The target is a B3 domain-containing protein from Aristolochia fimbriata.

Target sequence: MEGEYPKCCRRKRSSVLVDLMEFLEAKRLKQEEEEPKLPKRRPDADLLEALTRSSDEDFTEPQWLGSKKMTKTDVDPHHHRRFFIPRTAIQRLKPHLRASEKSETEPLDAPGISVSVVDPSGTRRELKLKRWSSLNQWALIKGWQPLVEEDHLGIWAYRHGPHRQLALLLQRIHP

Starting minibinder sequence: MTEKEMYIYLALSYIKKEFPDDSKDEIVKDVSEKSGFKKSQIRRIFRVLEKVDKEFDEEFEKEENQ

Modelled complex:
């Protein structure tokens, strides 16, 4: 016979739900107010320094894709091994994808593509960018490390190396 | 899936992991009450979550074994 545990579990779930619903409502309101305020066209010097420090190879000028306001699930190491990229950032990325990259990401069950990612700490990792058609969302997987809680993250794309591999740079930004 | 539905998806994902023994019906009721979405909408999003979680688990295990 299992012990009586439902009261403790219910209170925890209810508390988590309240926090999540308040977070969702706050994020909805901020999204409506902040969208026109956060376009960035140029990377900062810290972004360029991170690229230089992590590569001996040629790279293209990074292109602004957009920003993401971090969620609790983005920073919680116990609950996900993936980082969802905002839809608007993906819309800006798509025109720059090669035909081979589109064929490996857009179809149902497509395997995804390898991308190089420099995170806000300056660490370069090889991750996979994959589309999840059921969600119509794109995510970085296969080695994503949760970030320390951040307010806003800027996302840039570039190419580097002799094969011009797609690469992403993630950096904390302030609105 | 709309941006609001995506937020519900993320909340369900978190709740399912934090409270794995809770019944789906109880979770759907609570989320419906807090979000204002109908239970049928919450159930649809829950099915997408289950499908995607299975797909992520399969993808992760295949890549780990290589």
């Amino acid at each position: 016979m299992e012990g009586e545990y439902p009261k403790c579990c219910r209170r925890k779930r209810s508390s988590v739900l309240v926090d999540l619903m308040e977070f969702l409502e706050a994020k909805r309101l901020k999204q409506e107010e902040e969208e026109p305020k956060l376009p960035k066209r140029r990377p900062d010097a810290d972004l360029l320094e991170a690229l230089t420090r992590s590569s001996d190879e040629d790279f293209t000028e990074p292109q602004w894709l957009g920003s993401k306001k971090m969620t609790k699930t983005d920073v919680d190491p116990h609950h996900h091994r993936r980082f969802f990229i905002p839809r608007t950032a993906i819309q800006r990325l798509k025109p720059h994808l090669r035909a081979s990259e589109k064929s490996e990401t857009e179809p149902l069950d497509a395997p995804g593509i390898s991308v190089s990612v420099v995170d806000p700490s300056g660490t370069r990792r090889e991750l996979k960018l994959k589309r999840w058609s059921s969600l119509n969302q794109w995510a970085l997987i296969k080695g994503w490390q949760p970030l320390v809680e951040e307010d806003h993250l800027g996302i840039w794309a570039y190419r580097h190396g002799p094969h011009r591999q797609l690469a992403l740079l993630l950096q904390r930004i302030h609105p | 899936m709309t941006e609001k539905e995506m937020y519900i998806y993320l909340a369900l994902s978190y709740i399912k992991k934090e409270f794995p023994d809770d019944s789906k019906d109880e979770i759907v009721k609570d989320v419906s009450e807090k979000s204002g979405f109908k239970k049928s909408q919450i159930r649809r999003i829950f099915r997408v979550l289950e499908k995607v979680d299975k797909e992520f688990d399969e993808e992760f295990e295949k890549e780990e074994n290589q």

All structures and binding effects described here came from computation, not from experiment.

## Trial 1: Y7M/E63Y

With Y7M/E63Y, the modelled interaction got weaker. Flexible methionine replaced an aromatic ring in the binder's first helix, and tyrosine replaced an acid in its third. Neither the starting design nor this variant could be placed reliably on the target, so the start remained the template, the best design so far.

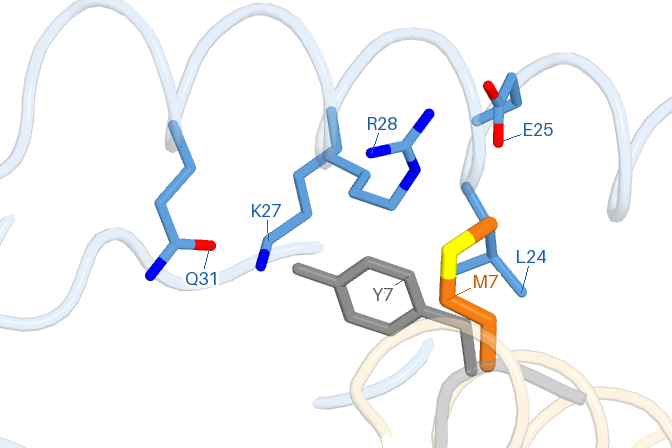
Y7M near target L24, K27 and R28, with the old side chain in gray, the new one in orange and target residues in blue. In every panel, a dashed line is a polar contact in that particular model; the text goes by what most predictions agree on, which may be fewer bonds.

## Trial 2: E3D/V52I

The E3D/V52I variant was predicted to bind more weakly. It shortened an acidic side chain in helix 1 and enlarged a branched hydrophobic one in helix 3. Both changes were conservative, and the binding position stayed uncertain.

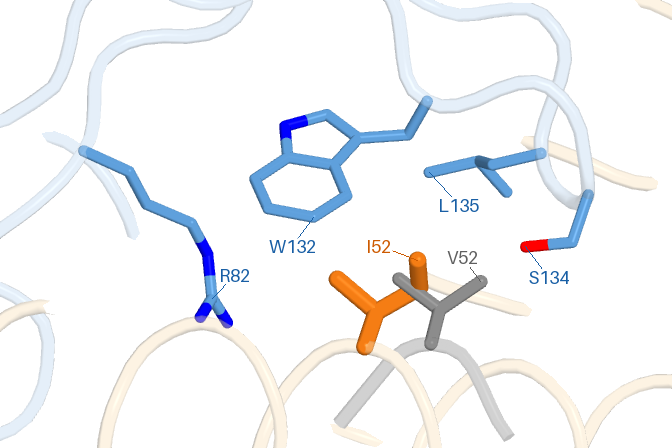
V52I with target R82, W132, S134 and L135.

## Trial 3: E55W/E59V

E55W/E59V weakened the modelled interaction. Two negative charges, about a turn apart on helix 3, gave way to hydrophobic side chains. The added nonpolar surface did not yield a well-defined complex.

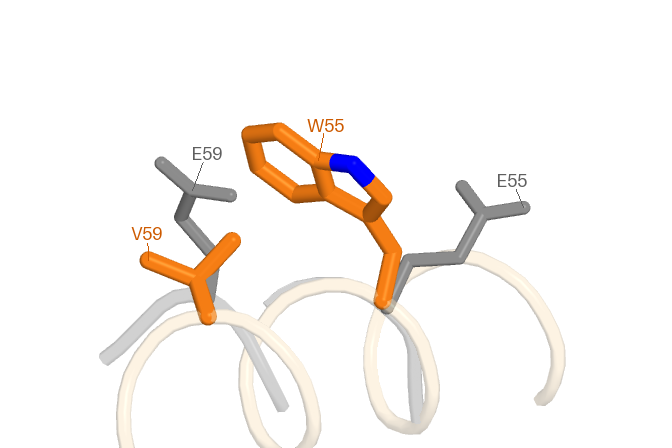
E55W/E59V, with the old binder overlaid on the new pose and no target residue near enough to draw.

## Trial 4: E3Y

Predicted binding was weaker with E3Y alone. A neutral aromatic ring replaced the acid near the start of helix 1. The result belonged to this one substitution, but there were no trustworthy contacts to explain it.

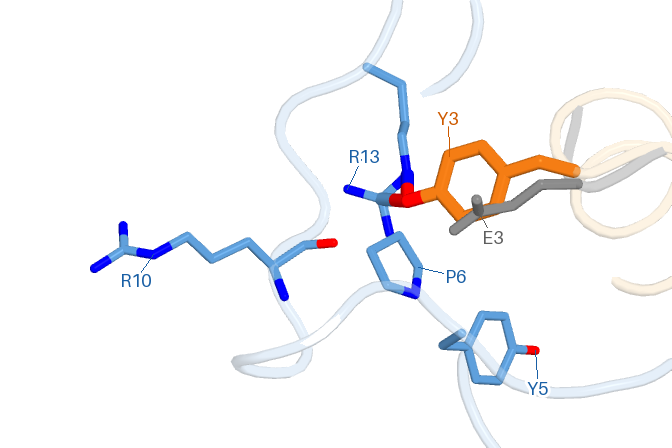
E3Y with target Y5, P6, R10 and R13, the old binder overlaid on the new pose.

## Trial 5: K17L/E61Y

For K17L/E61Y, the modelled interaction became weaker. Helix 1 lost a positive charge and helix 3 a negative one, leaving the net charge unchanged and the binder more hydrophobic. Its placement remained unresolved.

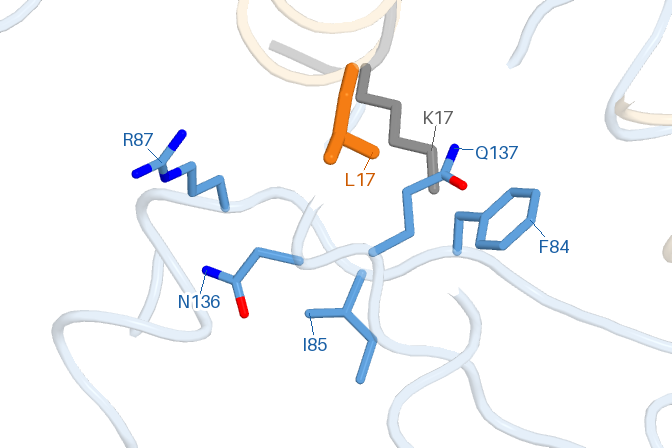
K17L with target F84, R87 and Q137, the old binder overlaid on the new pose.

## Trial 6: Y9V/L10Q

Y9V/L10Q was predicted to bind more weakly than the template. Neighbouring positions in helix 1 both lost hydrophobic surface, one by shrinking and the other by turning polar. Such changes can affect folding as well as binding, and the uncertain complex could not distinguish the two.

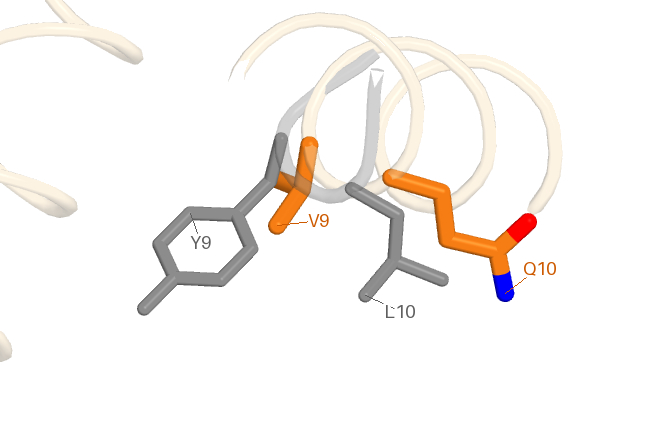
Y9V/L10Q, with the old binder overlaid on the new pose and no target residue in drawing range.

## Trial 7: E18M/E26L

The modelled interaction weakened with E18M/E26L. Glutamates in helices 1 and 2 became nonpolar, giving up their side chains' capacity for salt bridges. No dependable pose showed whether that loss was the cause.

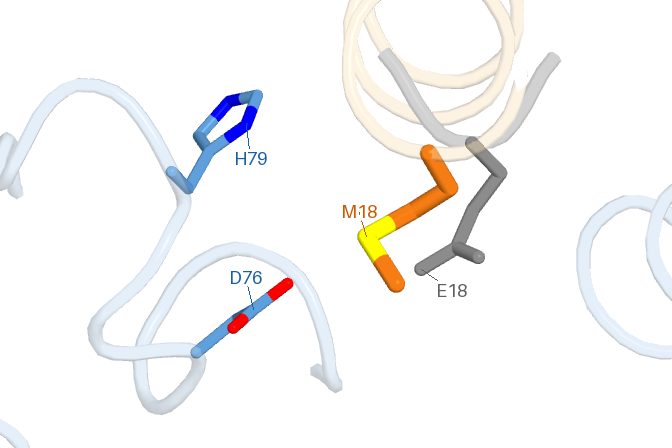
E18M beside target D76 and H79.

## Trial 8: Y7E/K34V

Y7E/K34V left predicted binding about the same. Helix 1 traded a ring for an acid, and helix 2 traded a lysine for a small hydrophobic residue. Both effects may have been small, or they may have cancelled. The pose was still unclear, and the template was retained.

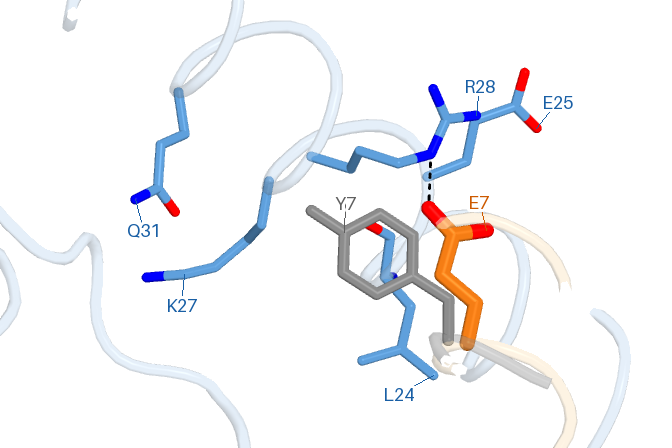
Y7E near target L24, K27 and R28.

## Trial 9: D22Q/F56V

With D22Q/F56V, the binder was predicted to bind more weakly. The loop after helix 1 lost a negative charge, while helix 3 exchanged a ring for a short side chain that favors helices less. No reliable contacts were available to separate these effects.

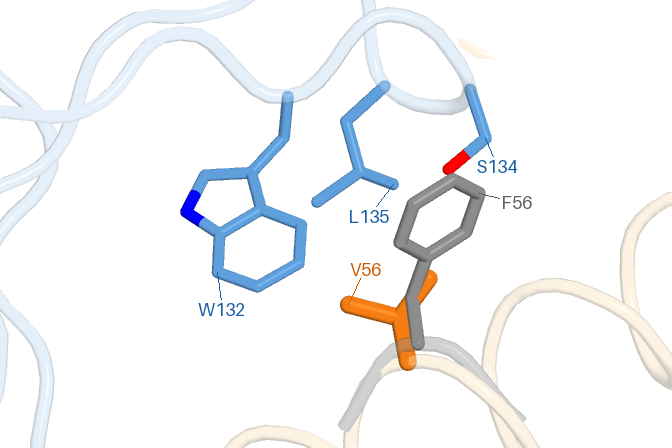
F56V with target W132, S134 and L135, the old binder overlaid on the new pose.

## Trial 10: E26T/E59S

E26T/E59S gave a weaker modelled interaction. Short hydroxyl-bearing residues replaced glutamates in helices 2 and 3, keeping both positions polar but removing charge and reach. The binder still had no convincing position on the target.

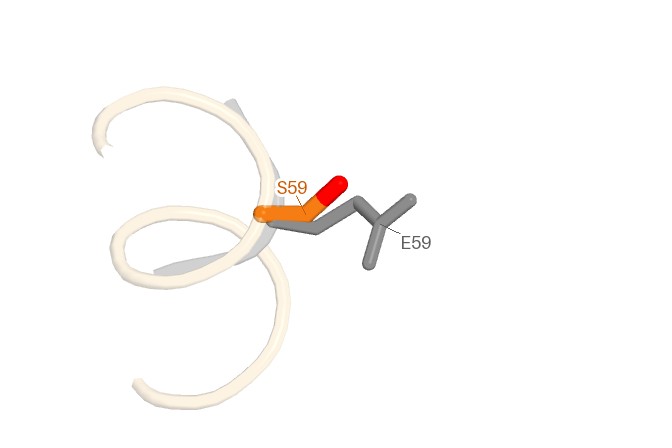
E59S, with the old binder overlaid on the new pose and no target residue close enough to show.

## Trial 11: D30E/F56W

Predicted binding grew weaker with D30E/F56W. Each side chain kept its character but grew, to a longer acid in helix 2 and a larger aromatic in helix 3. The complex remained poorly defined, and the starting design was still the template.

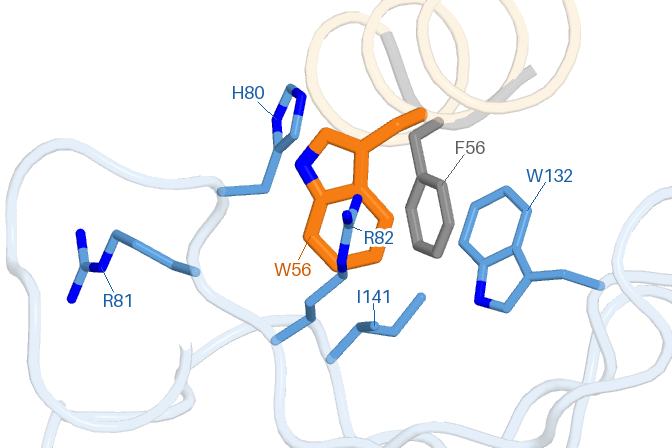
F56W among target R81, R82, W132 and I141.

## Trial 12: F56L

The F56L variant was predicted to bind more tightly and became the template. With phenylalanine at this helix 3 position, the binder had lacked a reliable pose. With leucine it had one, and L56 rested against target R81 and W132.

An arginine's hydrocarbon stem and a tryptophan's ring can both accommodate a nonpolar neighbour. Leucine may have had the right size and shape, with valine too short and the aromatics too bulky. The valine and tryptophan variants each carried a second substitution, however, so only the comparison with phenylalanine was direct.

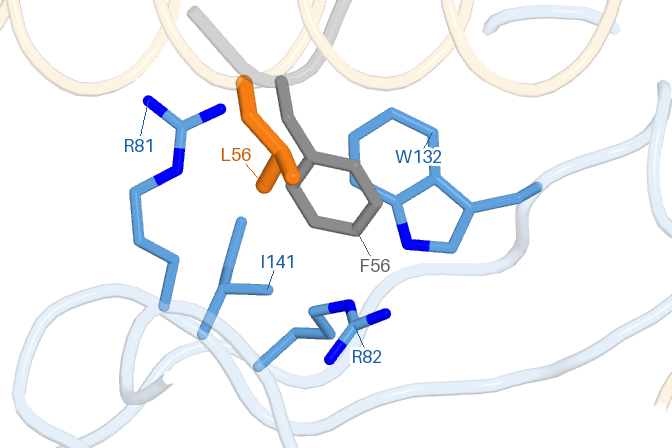
F56L among target R81, R82, W132 and I141.

## Trial 13: D30Y

D30Y made the modelled interaction weaker. In the template, D30 on helix 2 formed a salt bridge with target R13 and lay against target L17. With tyrosine there, the pose became uncertain again, and the substitution was dropped.

Losing the charge partner for R13 probably contributed, as may the ring's bulk. Glutamate had kept the charge in trial 11, but it came with F56W and could not be judged separately.

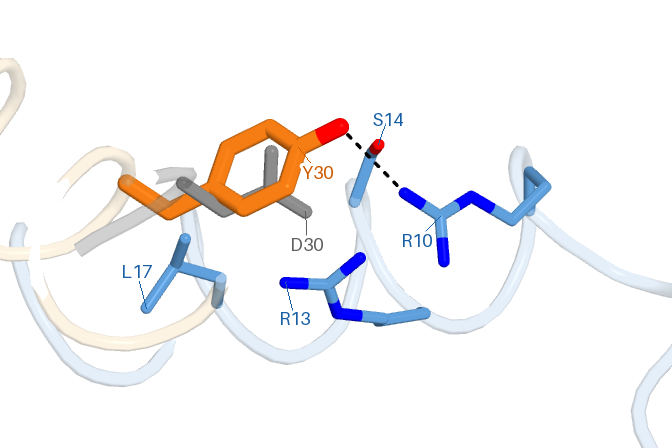
D30Y with target R10, R13, S14 and L17.

## Trial 14: L10Y

The binder carrying L10Y was predicted to bind more weakly, so the template kept its leucine. L10 in helix 1 had made a hydrophobic contact with target F84, whereas the tyrosine variant could not be placed with confidence.

An aromatic target residue did not guarantee that an aromatic partner would fit. The site may have preferred a compact, fully nonpolar side chain, which was also consistent with the paired L10Q substitution in trial 6.

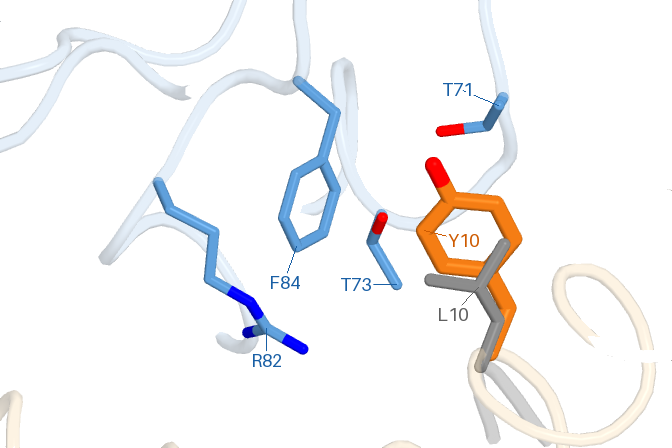
L10Y near target T71, T73, R82 and F84.

## Trial 15: M6F/K34H

With M6F/K34H, the modelled interaction got much stronger, and both substitutions entered the template. In helix 1, F6 met the same target residues as M6 had, F84 and Q137, but presented a broad, rigid ring. In helix 2, K34 had touched target L17, and H34 touched both that residue and target M21.

Phenylalanine may have filled its site more completely, and the largely neutral histidine may have suited a hydrophobic patch better than lysine. Elsewhere, binder E3 gained a salt bridge with target R87, while binder V48 lost contact with target L135. Neither substitution was tested alone, so the gain belonged to the pair.

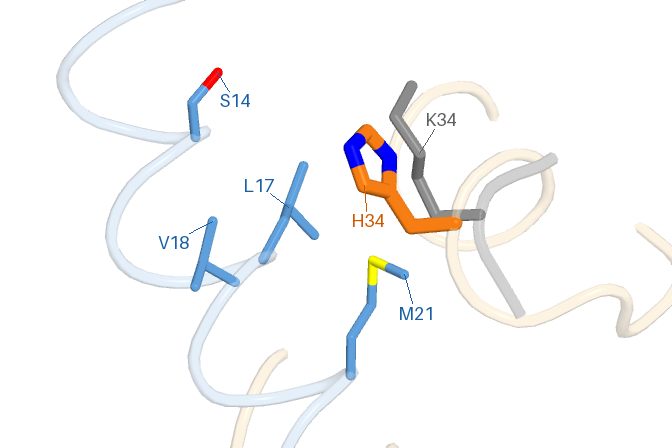
K34H with target S14, L17, V18 and M21.

## Trial 16: K4R/F60Y

K4R/F60Y was predicted to bind more tightly, and the pair was kept. In helix 3, F60 had lain against target R81 and K142. Y60 preserved that packing and added hydrogen bonds to their backbone, which a hydroxyl can make and a plain phenyl ring cannot.

In helix 1, K4 had only grazed target L24, while R4 sat near target R28, a potentially repulsive pairing. Binder M1 also lost a backbone hydrogen bond to target R87. The tyrosine offered the likelier explanation for the gain, although no variant isolated it.

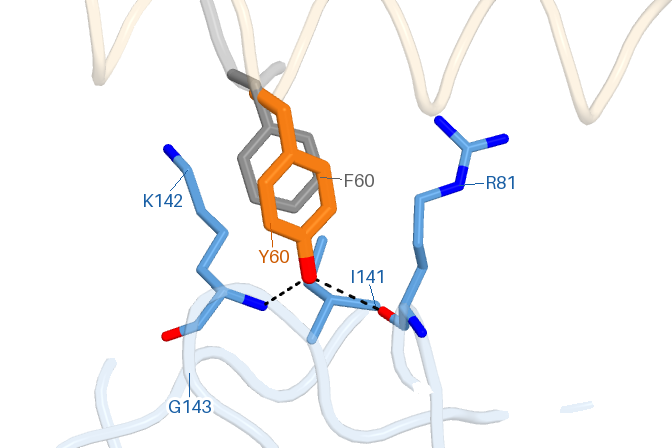
F60Y with target R81, I141, K142 and G143.

## The resulting design

The best design overall carried K4R/M6F/K34H/F56L/F60Y. It had a confidently modelled interface and was predicted to bind much more tightly than the start.

Final sequence: MTEREFYIYLALSYIKKEFPDDSKDEIVKDVSEHSGFKKSQIRRIFRVLEKVDKELDEEYEKEENQ

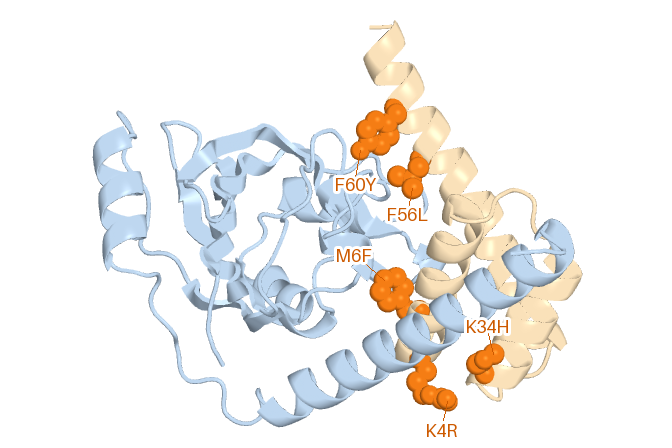
The final complex, with the target in pale blue, the binder in pale orange and side chains that differ from the start as orange spheres.

## What the target wanted

The predictions favored well-fitted hydrophobic side chains bordered by polar contacts. On helix 1, binder F6, Y9 and L10 covered target F84, while binder Y7, I8 and A11 met target L24, M21 and L20, respectively. Further along, binder Y14 hydrogen-bonded to target D76, and binder E18 to target H78 and H79.

Around helix 2, the models favored acids facing target R13, supplied by binder D22 and D30, and uncharged side chains against target L17, supplied by binder V31 and H34. On helix 3, they favored leucine at 56 against target R81 and W132, with tyrosine at 60 reaching the target's backbone. Binder D53 and D57 formed salt bridges with target R81, and binder E59 with target K128.

The evidence was most direct for leucine at 10 and 56 and aspartate at 30, since the other roles rested on paired substitutions or the final model alone. The predictions argued against aromatic rings at those three positions, and against broadly trading the binder's acids for hydrophobic residues. Like charges remained close between binder R4, E18 and E55 and target R28, D76 and D109, respectively, and the benefit of relieving them was not established.